Substitutions in a nanobody against a DUF488 family protein

The surface covered by this nanobody was a patch of helices and a short loop on a DUF488 family protein from Muribaculaceae, along with the tail of the chain. It mixed charged side chains with tyrosines, leucines and accessible backbone. The sequence used may be just one domain of the protein.

Target sequence: MKIYTSYFGNAKALAKEGIKIVSIACWQPRFLSVPVVMSDVAPTPWMVKKASHQQYLDAYRQILSRLDPYEFIERLERTCGGSDVALCCYEKPDDFCHRHLLAQYLTQQTGVEIKEFVSTPPAPKKPEKIEPPSLFDDL

Starting nanobody (VHH): QVQLVESGGGLVQAGGSLRLSCAASGISSEFLYMAWYRQDPGKQRALVARISRTGNTYYDDSVKGRFTISRDNAKNTVHLQMNSLKPEDTAVYYCNARPQGKLSTYWGQGTQVTVSS

A model of the two together, with the target as the first chain:
Amino acid sequence: MKIYTSYFGNAKALAKEGIKIVSIACWQPRFLSVPVVMSDVAPTPWMVKKASHQQYLDAYRQILSRLDPYEFIERLERTCGGSDVALCCYEKPDDFCHRHLLAQYLTQQTGVEIKEFVSTPPAPKKPEKIEPPSLFDDL
Amino acid sequence: QVQLVESGGGLVQAGGSLRLSCAASGISSEFLYMAWYRQDPGKQRALVARISRTGNTYYDDSVKGRFTISRDNAKNTVHLQMNSLKPEDTAVYYCNARPQGKLSTYWGQGTQVTVSS
């Protein structure tokens, strides 16, 4: 099983490659039937609507601090039947998103490689994505 | 400070058994998982076995059916029952544990296991 990060706007490209969508969003999209949801790694409504950027990072760190990363990967395999998966939310690849924090956590904890799924043609250029702070600076 | 202390290592003949123990102290919360790793000279530490808070286990293929990991959550202790030992099992064994509410894991100082032919 390969694990990607992606966003709901990429659903057609993911389906073409046989990659299953796993939603980690607080709310599910109305334009897409999402068969798998992992709500324990989703941001809370307060995080989405009210939190400052720093409050968001701190809250998501607490969510991850309670997540067994090995159990999460095993649950992905079990739930998706061993198919390749994409951990999906709404934000485009160049925007900040908790999916990249989750991917960083899983890689640091288990060594699993996780990358953003790249569709073709490339999206129009935007300012370089700001890399999320390392969750492991305290190690 | 969290401290992990391994015990139960030593010298044993091939076909013999050892029971490794690791006691955790200095923490008020449970561990999300506890694990045993081994290290051969000049190599990186390799996972031998892991046990989740709920008792789900993982084993490296080389030890399946011979080694059993178990934990006592009340005592914050993990054990590795090592049966049918082979000379290839000779290594330093390290306890590793992940506390709930922290993003880091902790390591013990290691215990030597030596299996003679």

All structures and outcomes here came from computer prediction, and none was confirmed by experiment. Residues are numbered sequentially along each chain, not by an antibody scheme.

In the starting model, the binder's CDR1 and CDR2 loops lay against the target's R66 to Y70 stretch, while CDR3 reached the helical residues around target S65, Y105 and Q109. A script chose the substitutions. Each variant was built on, and compared with, the current lead, meaning the best design up to that point, which at first was the starting nanobody.

Variant 1. Given G101A in CDR3, the variant was expected to fall short of the current lead in binding the target. The glycine had made a backbone-to-backbone hydrogen bond with target S65, whereas the alanine held no consistent contact. Binder L32 also came away from target D68, and although binder Y33 gained a hydrogen bond to target Q109 and binder R98 settled against target S65, this did not compensate. Glycine allows close approaches and backbone angles that other residues find costly, so even a methyl group may have disturbed the loop.

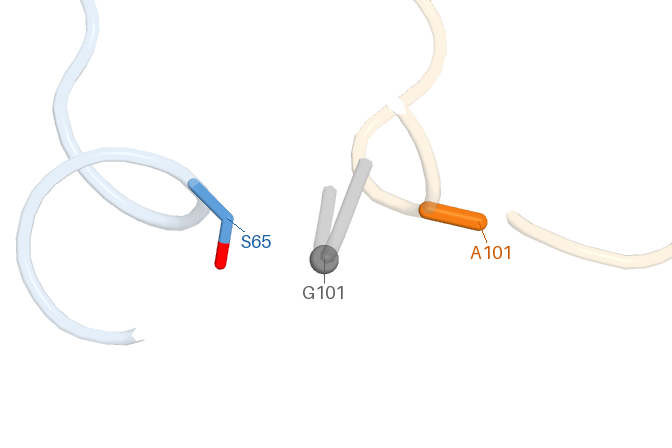
G101A beside target S65, with the old side chain in gray, the new one in orange and target residues in blue, as in all the close-ups. These views use one predicted model apiece and draw its polar contacts as dashes; the discussion ignores those that don't recur across predictions.

Variant 2. With S52D in CDR2, the binder was predicted to bind much more weakly. The serine had only grazed target D68, and the aspartate variant could not be placed on the target with confidence, so there were no new contacts to inspect. A likely cause was repulsion, since the substitution brought a carboxylate toward an acidic part of the target.

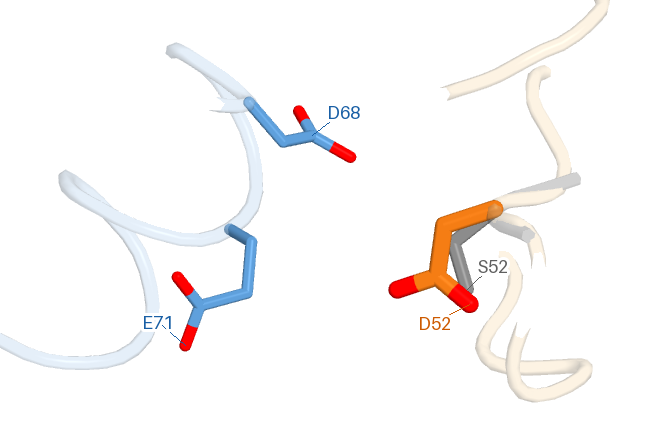
S52D with target D68 and E71.

Variant 3. What L32W did, basically, was cut predicted binding sharply. This CDR1 leucine had rested against target R66 and D68, and with tryptophan no reliable complex emerged. Charged residues still have carbon-rich stems for a leucine to lean on, and the broad, rigid indole may have been too much for that space.

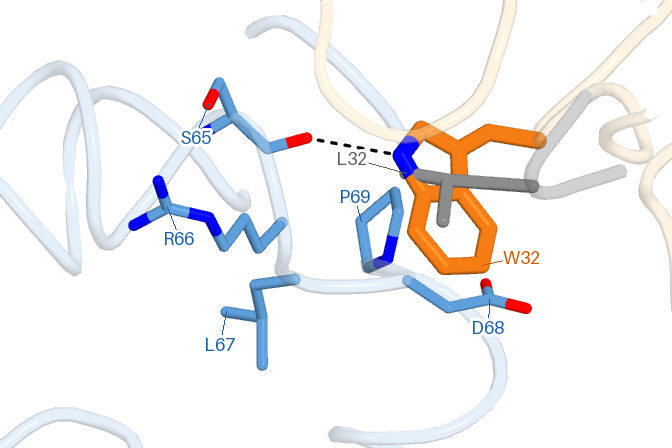
L32W with the target stretch from S65 to P69.

Variant 4. Introducing R50K into CDR2 greatly lowered the binder's computed affinity. The arginine had lain against the ring of target Y70, while the lysine variant had no trustworthy binding geometry. Both residues are positive, which suggested that shape mattered here: arginine's flat guanidinium group can spread over an aromatic ring in a way that lysine's compact tip cannot.

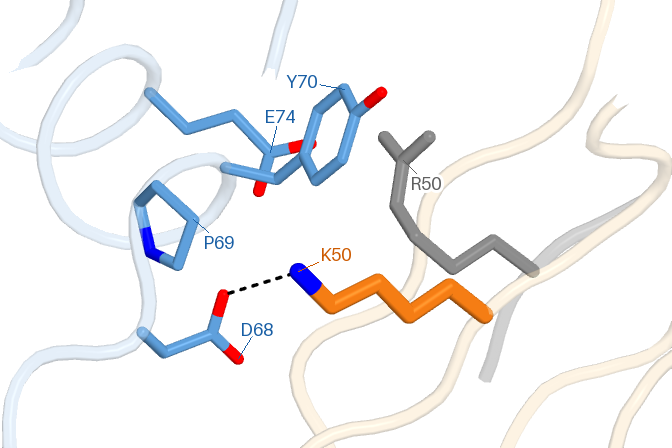
R50K with target D68, P69, Y70 and E74.

Variant 5. In silico, the affinity of the Y33V variant declined steeply relative to the current lead. The CDR1 tyrosine had packed against target P69 and Y70, and after the substitution the model could not settle on a complex. Aromatic rings pair well with both proline and tyrosine, and the short, branched valine probably lacked the reach and flat surface to stand in.

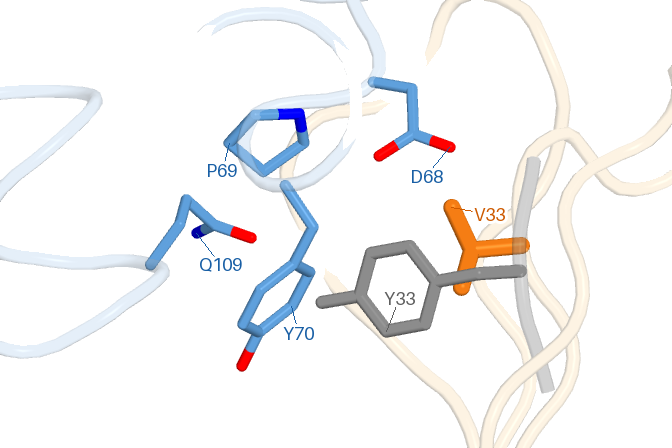
Y33V with target D68, P69, Y70 and Q109.

Variant 6. The predicted effect of S52R on binding was unfavorable. Where the serine had just brushed target D68, the arginine reached target E71 and formed a salt bridge with target E74. That looked like a good match for an acidic patch, but binder R98 lost its hydrogen bond to target Q109. An exposed salt bridge often earns little, because both partners are already well hydrated, and this one may have come at the expense of the fit of CDR3.

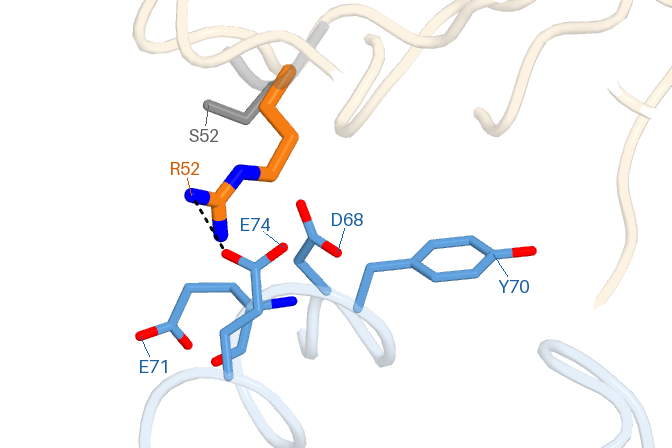
S52R with target D68, Y70, E71 and E74.

Variant 7. Given L103V in CDR3, the variant was expected to bind far less well than the current lead. The leucine had nestled among target R61, L64, S65, Y105 and L135, with its backbone hydrogen-bonded to target Q109. The valine version yielded no dependable placement. Valine is one carbon shorter and branches right next to the backbone, so it probably could not fill the same hollow.

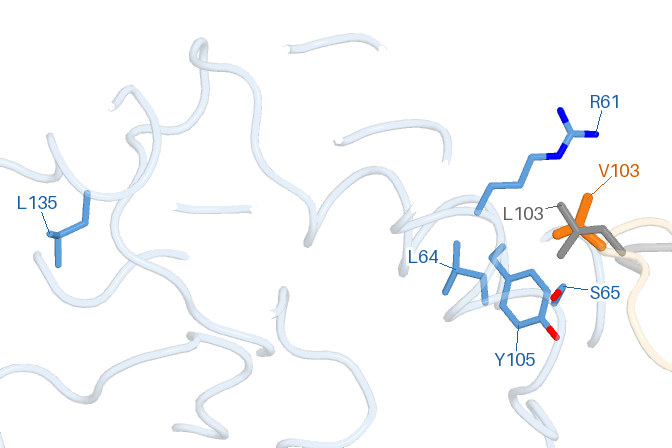
L103V with target R61, L64, S65, Y105 and L135.

Variant 8. With G101R in place, the binder was modelled as binding the target less well. The backbone hydrogen bond to target S65 survived this time, but the new positive charge sat close to target R66. Binder Q100 lost its contact with that same R66, and binder R98 lost its hydrogen bond to target Q109, while binder Y33 picked one up. Charge repulsion plausibly contributed, though the setback with neutral alanine suggested that simply adding a side chain here carried a cost.

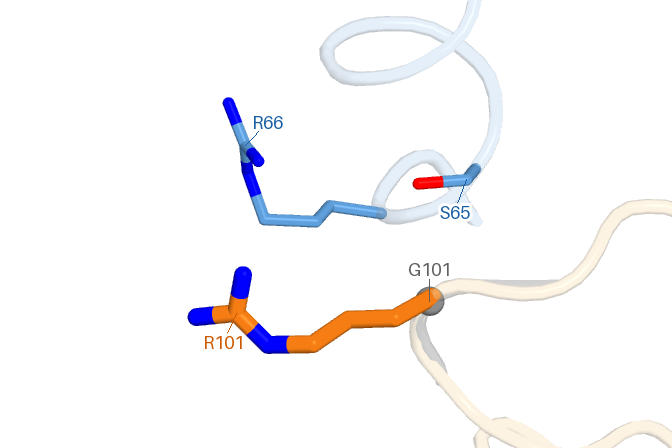
G101R with target S65 and R66.

Variant 9. What L32Y did was reduce predicted binding by a wide margin. The leucine's packing against target R66 and D68 gave way to a complex too uncertain to interpret. Tyrosine offers a hydroxyl that could in principle suit those polar neighbors, yet it fared as tryptophan had. Together they suggested that this spot had little room for an aromatic ring.

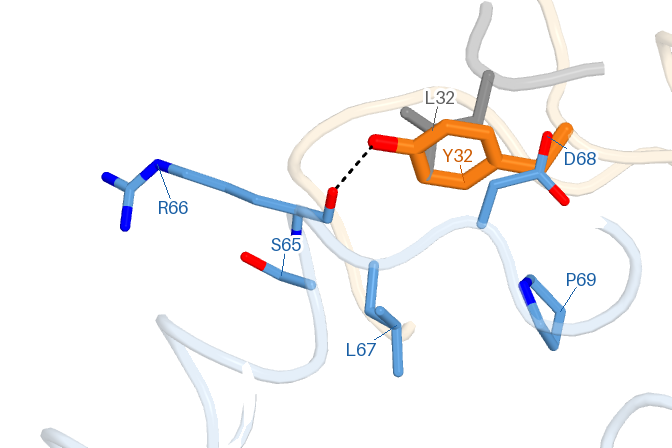
L32Y with target residues S65 through P69.

Variant 10. Introducing T105S into the binder's CDR3 raised its predicted affinity. Neither the threonine nor the serine made a lasting contact with the target, so the contacts did not explain the gain. Removing a methyl group next to the backbone might have let the loop sit more comfortably, but that is a guess. T105S was carried forward, and this variant became the current lead.

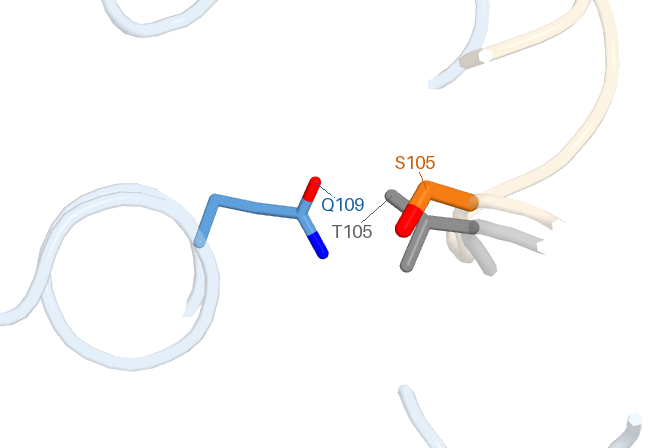
Binder T105S with target Q109.

Variant 11. In silico, the R98W variant's affinity dropped far below that of the current lead. This CDR3 arginine had hydrogen-bonded to target Y105 and Q109 while also lying against the Y105 ring. With tryptophan, no convincing complex was found. An indole has plenty of packing surface, but it presumably could not reproduce the flexible reach and the spread of hydrogen-bond donors that arginine supplied.

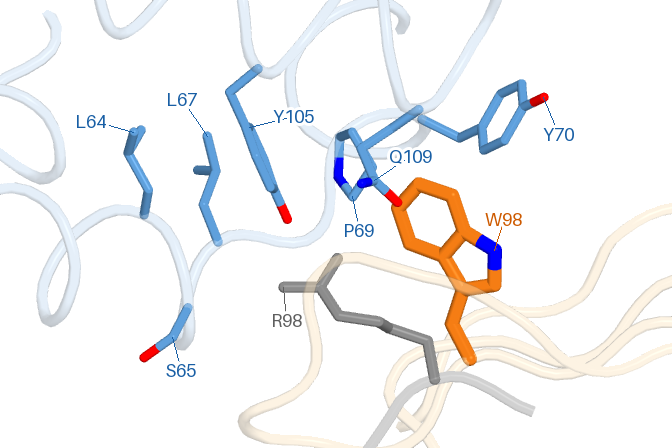
R98W with target L64, S65, L67, P69, Y70, Y105 and Q109.

Variant 12. The computed effect of Q100N on binding was favorable. The CDR3 glutamine had packed against target R66, whereas the shorter asparagine only skimmed target S65 and R66, and binder Y33 lost its contact with target P69. Less contact did not readily account for the improvement. Possibly the smaller amide suited the loop's shape beside G101. Q100N joined T105S in the current lead.

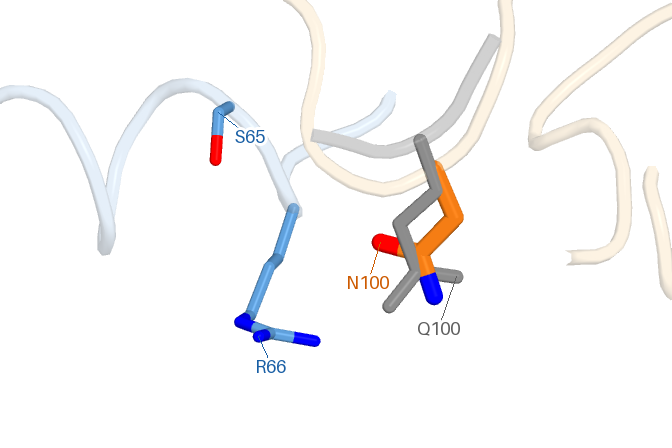
Q100N with target S65 and R66.

Variant 13. Given R98S, the variant was expected to fall well short of the current lead in binding. In that lead, the arginine had hydrogen-bonded to the backbone of target S65 and to target Y105 and Q109, and had packed against Y105. The serine variant could not be positioned reliably. Serine can form hydrogen bonds but is much too short to span those partners. Since a large and a small replacement had both done badly, arginine's combination of length and donors seemed to be what counted.

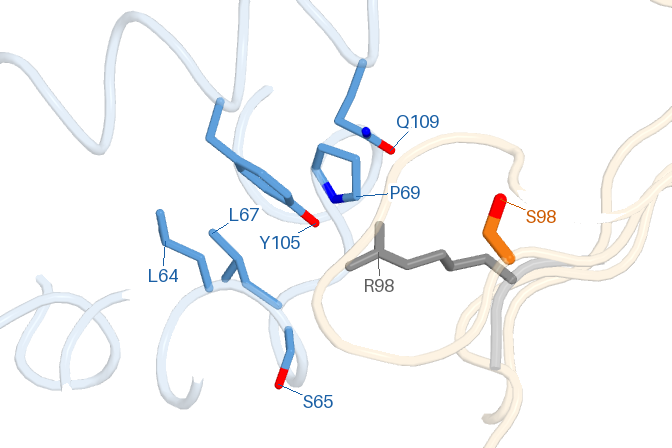
R98S laid onto the earlier design's pose, with target L64, S65, L67, P69, Y105 and Q109.

Variant 14. With Y33K, the binder was predicted to bind far more weakly. The tyrosine had still been resting on target Y70, and the lysine left the binding geometry unresolved. Lysine has the length that valine lacked, and a charge that might have suited the nearby acidic residues, but evidently neither was enough. The simplest reading of both substitutions was that the tyrosine ring mattered.

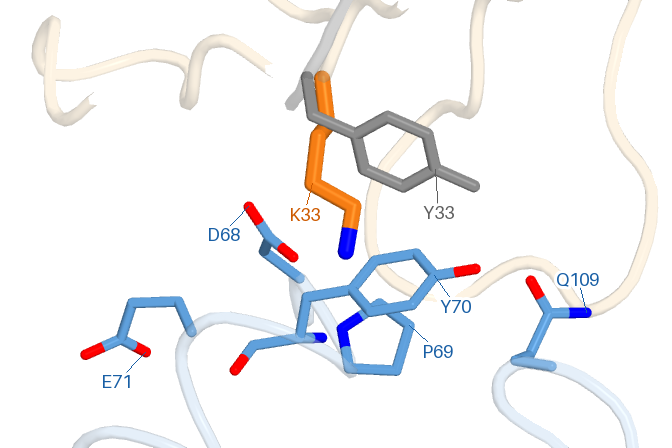
Y33K laid onto the earlier design's pose, with target D68, P69, Y70, E71 and Q109.

Variant 15. What L103V did, now alongside Q100N and T105S, was again reduce predicted binding, though less drastically than before. This time the model gave a readable complex. The valine kept target R61 and S65 and touched target F136 and L139 in the tail, but it lacked the leucine's packing against target L64 and Y105 and the backbone hydrogen bond to target Q109. That supported the idea that leucine's reach mattered, and that contacts with the tail were a poor replacement.

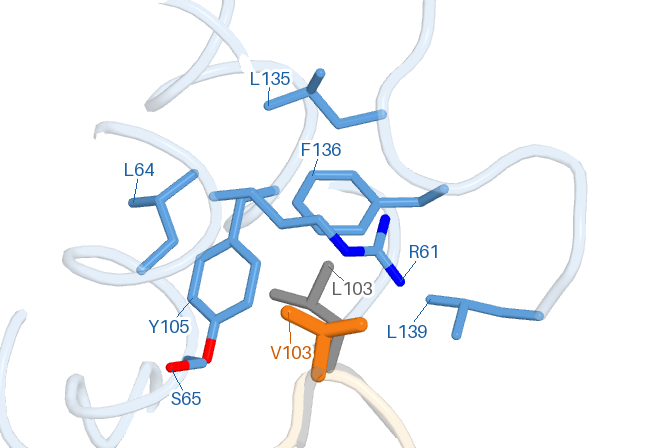
L103V with target R61, L64, S65, Y105, L135, F136 and L139.

Variant 16. Introducing S104K into CDR3 raised the binder's modelled affinity. In the current lead the serine had no persistent partner, whereas the lysine lay against target L139. Its neighbors gained too: binder R98 added a hydrogen bond to the backbone of target L64, and binder L103 added a backbone hydrogen bond to target Y105 and contact with target L139. No salt bridge appeared, so the benefit more likely came from lysine's long carbon stem and a better-seated loop. S104K was kept, making this variant the current lead.

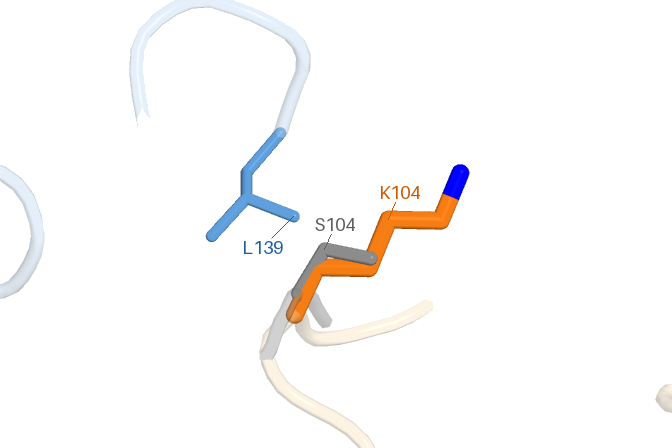
S104K with target L139.

Variant 17. In silico, the affinity of the S52D variant declined relative to this newer lead, a milder loss than the same substitution had caused in the starting nanobody. The serine's glancing contact with target D68 became a close approach between negative charges. Over in CDR3, binder R98 lost its hydrogen bonds to the backbone of target L64 and S65, and binder L103 lost its backbone bond to target Y105. Repulsion at CDR2 may thus have shifted the binder enough to loosen another loop.

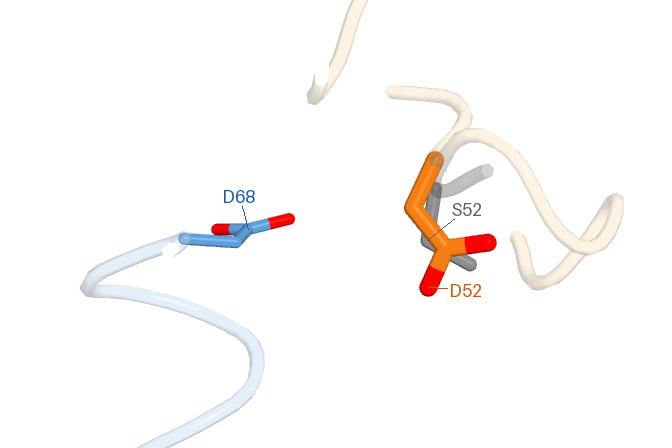
S52D with target D68.

Variant 18. The predicted effect of G101R, retried on the current lead, was strongly unfavorable. The glycine had maintained its backbone hydrogen bond with target S65, but the arginine variant produced no credible complex. Added bulk and the charge near target R66 seen earlier were plausible causes. Why the penalty was larger this time could not be read from the contacts.

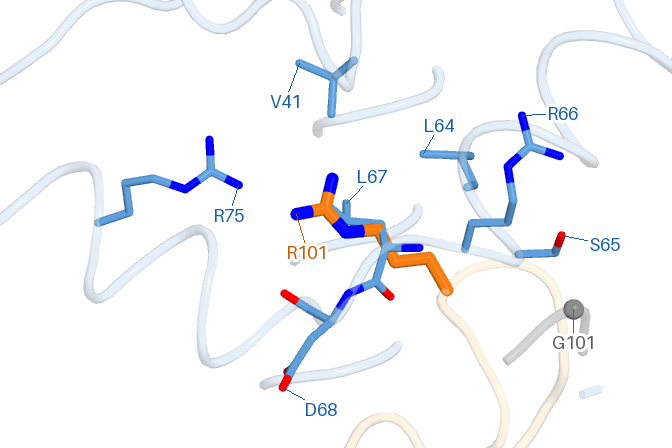
G101R laid onto the earlier design's pose, with target V41, L64, S65, R66, L67, D68 and R75.

The best design overall was variant 16, carrying Q100N, S104K and T105S. It was predicted to bind far better than the starting nanobody, and its interface was modelled with confidence.

Final sequence: QVQLVESGGGLVQAGGSLRLSCAASGISSEFLYMAWYRQDPGKQRALVARISRTGNTYYDDSVKGRFTISRDNAKNTVHLQMNSLKPEDTAVYYCNARPNGKLKSYWGQGTQVTVSS

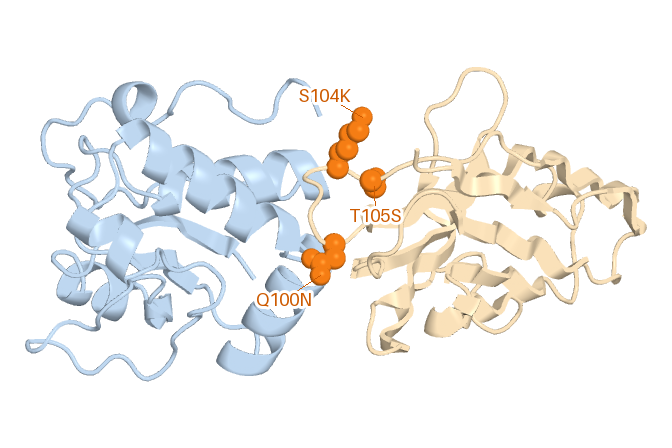
The whole final complex, with the target in pale blue, the binder in pale orange and the side chains that differ from the start as orange spheres.

For this target, the predictions favored a CDR3 anchored by three binder residues. Position 98 needed arginine, to hydrogen-bond with the backbone of target L64 and S65 and with target Y105 and Q109. Position 101 did best as glycine, backbone to backbone with target S65. Position 103 needed the reach of leucine among target R61, L64, S65, Y105 and L139. On the neighboring loop and helix, they favored a leucine at binder 32 against target R66, L67 and D68, a tyrosine at 33 against target D68 and Y70, and an arginine at 50 against target Y70, with a small, neutral serine at 52.

The predicted gains all came beside the CDR3 anchors, from asparagine at binder 100, lysine at 104 and serine at 105, though only the lysine had a clear explanation in the contacts. The predictions argued against aromatics at 32, removing the ring at 33, either charge at 52, replacing R98 and adding a side chain at 101. Even the conservative-looking R50K and L103V were disfavored, so the positions carrying this interface appeared to need a particular shape as well as suitable chemistry.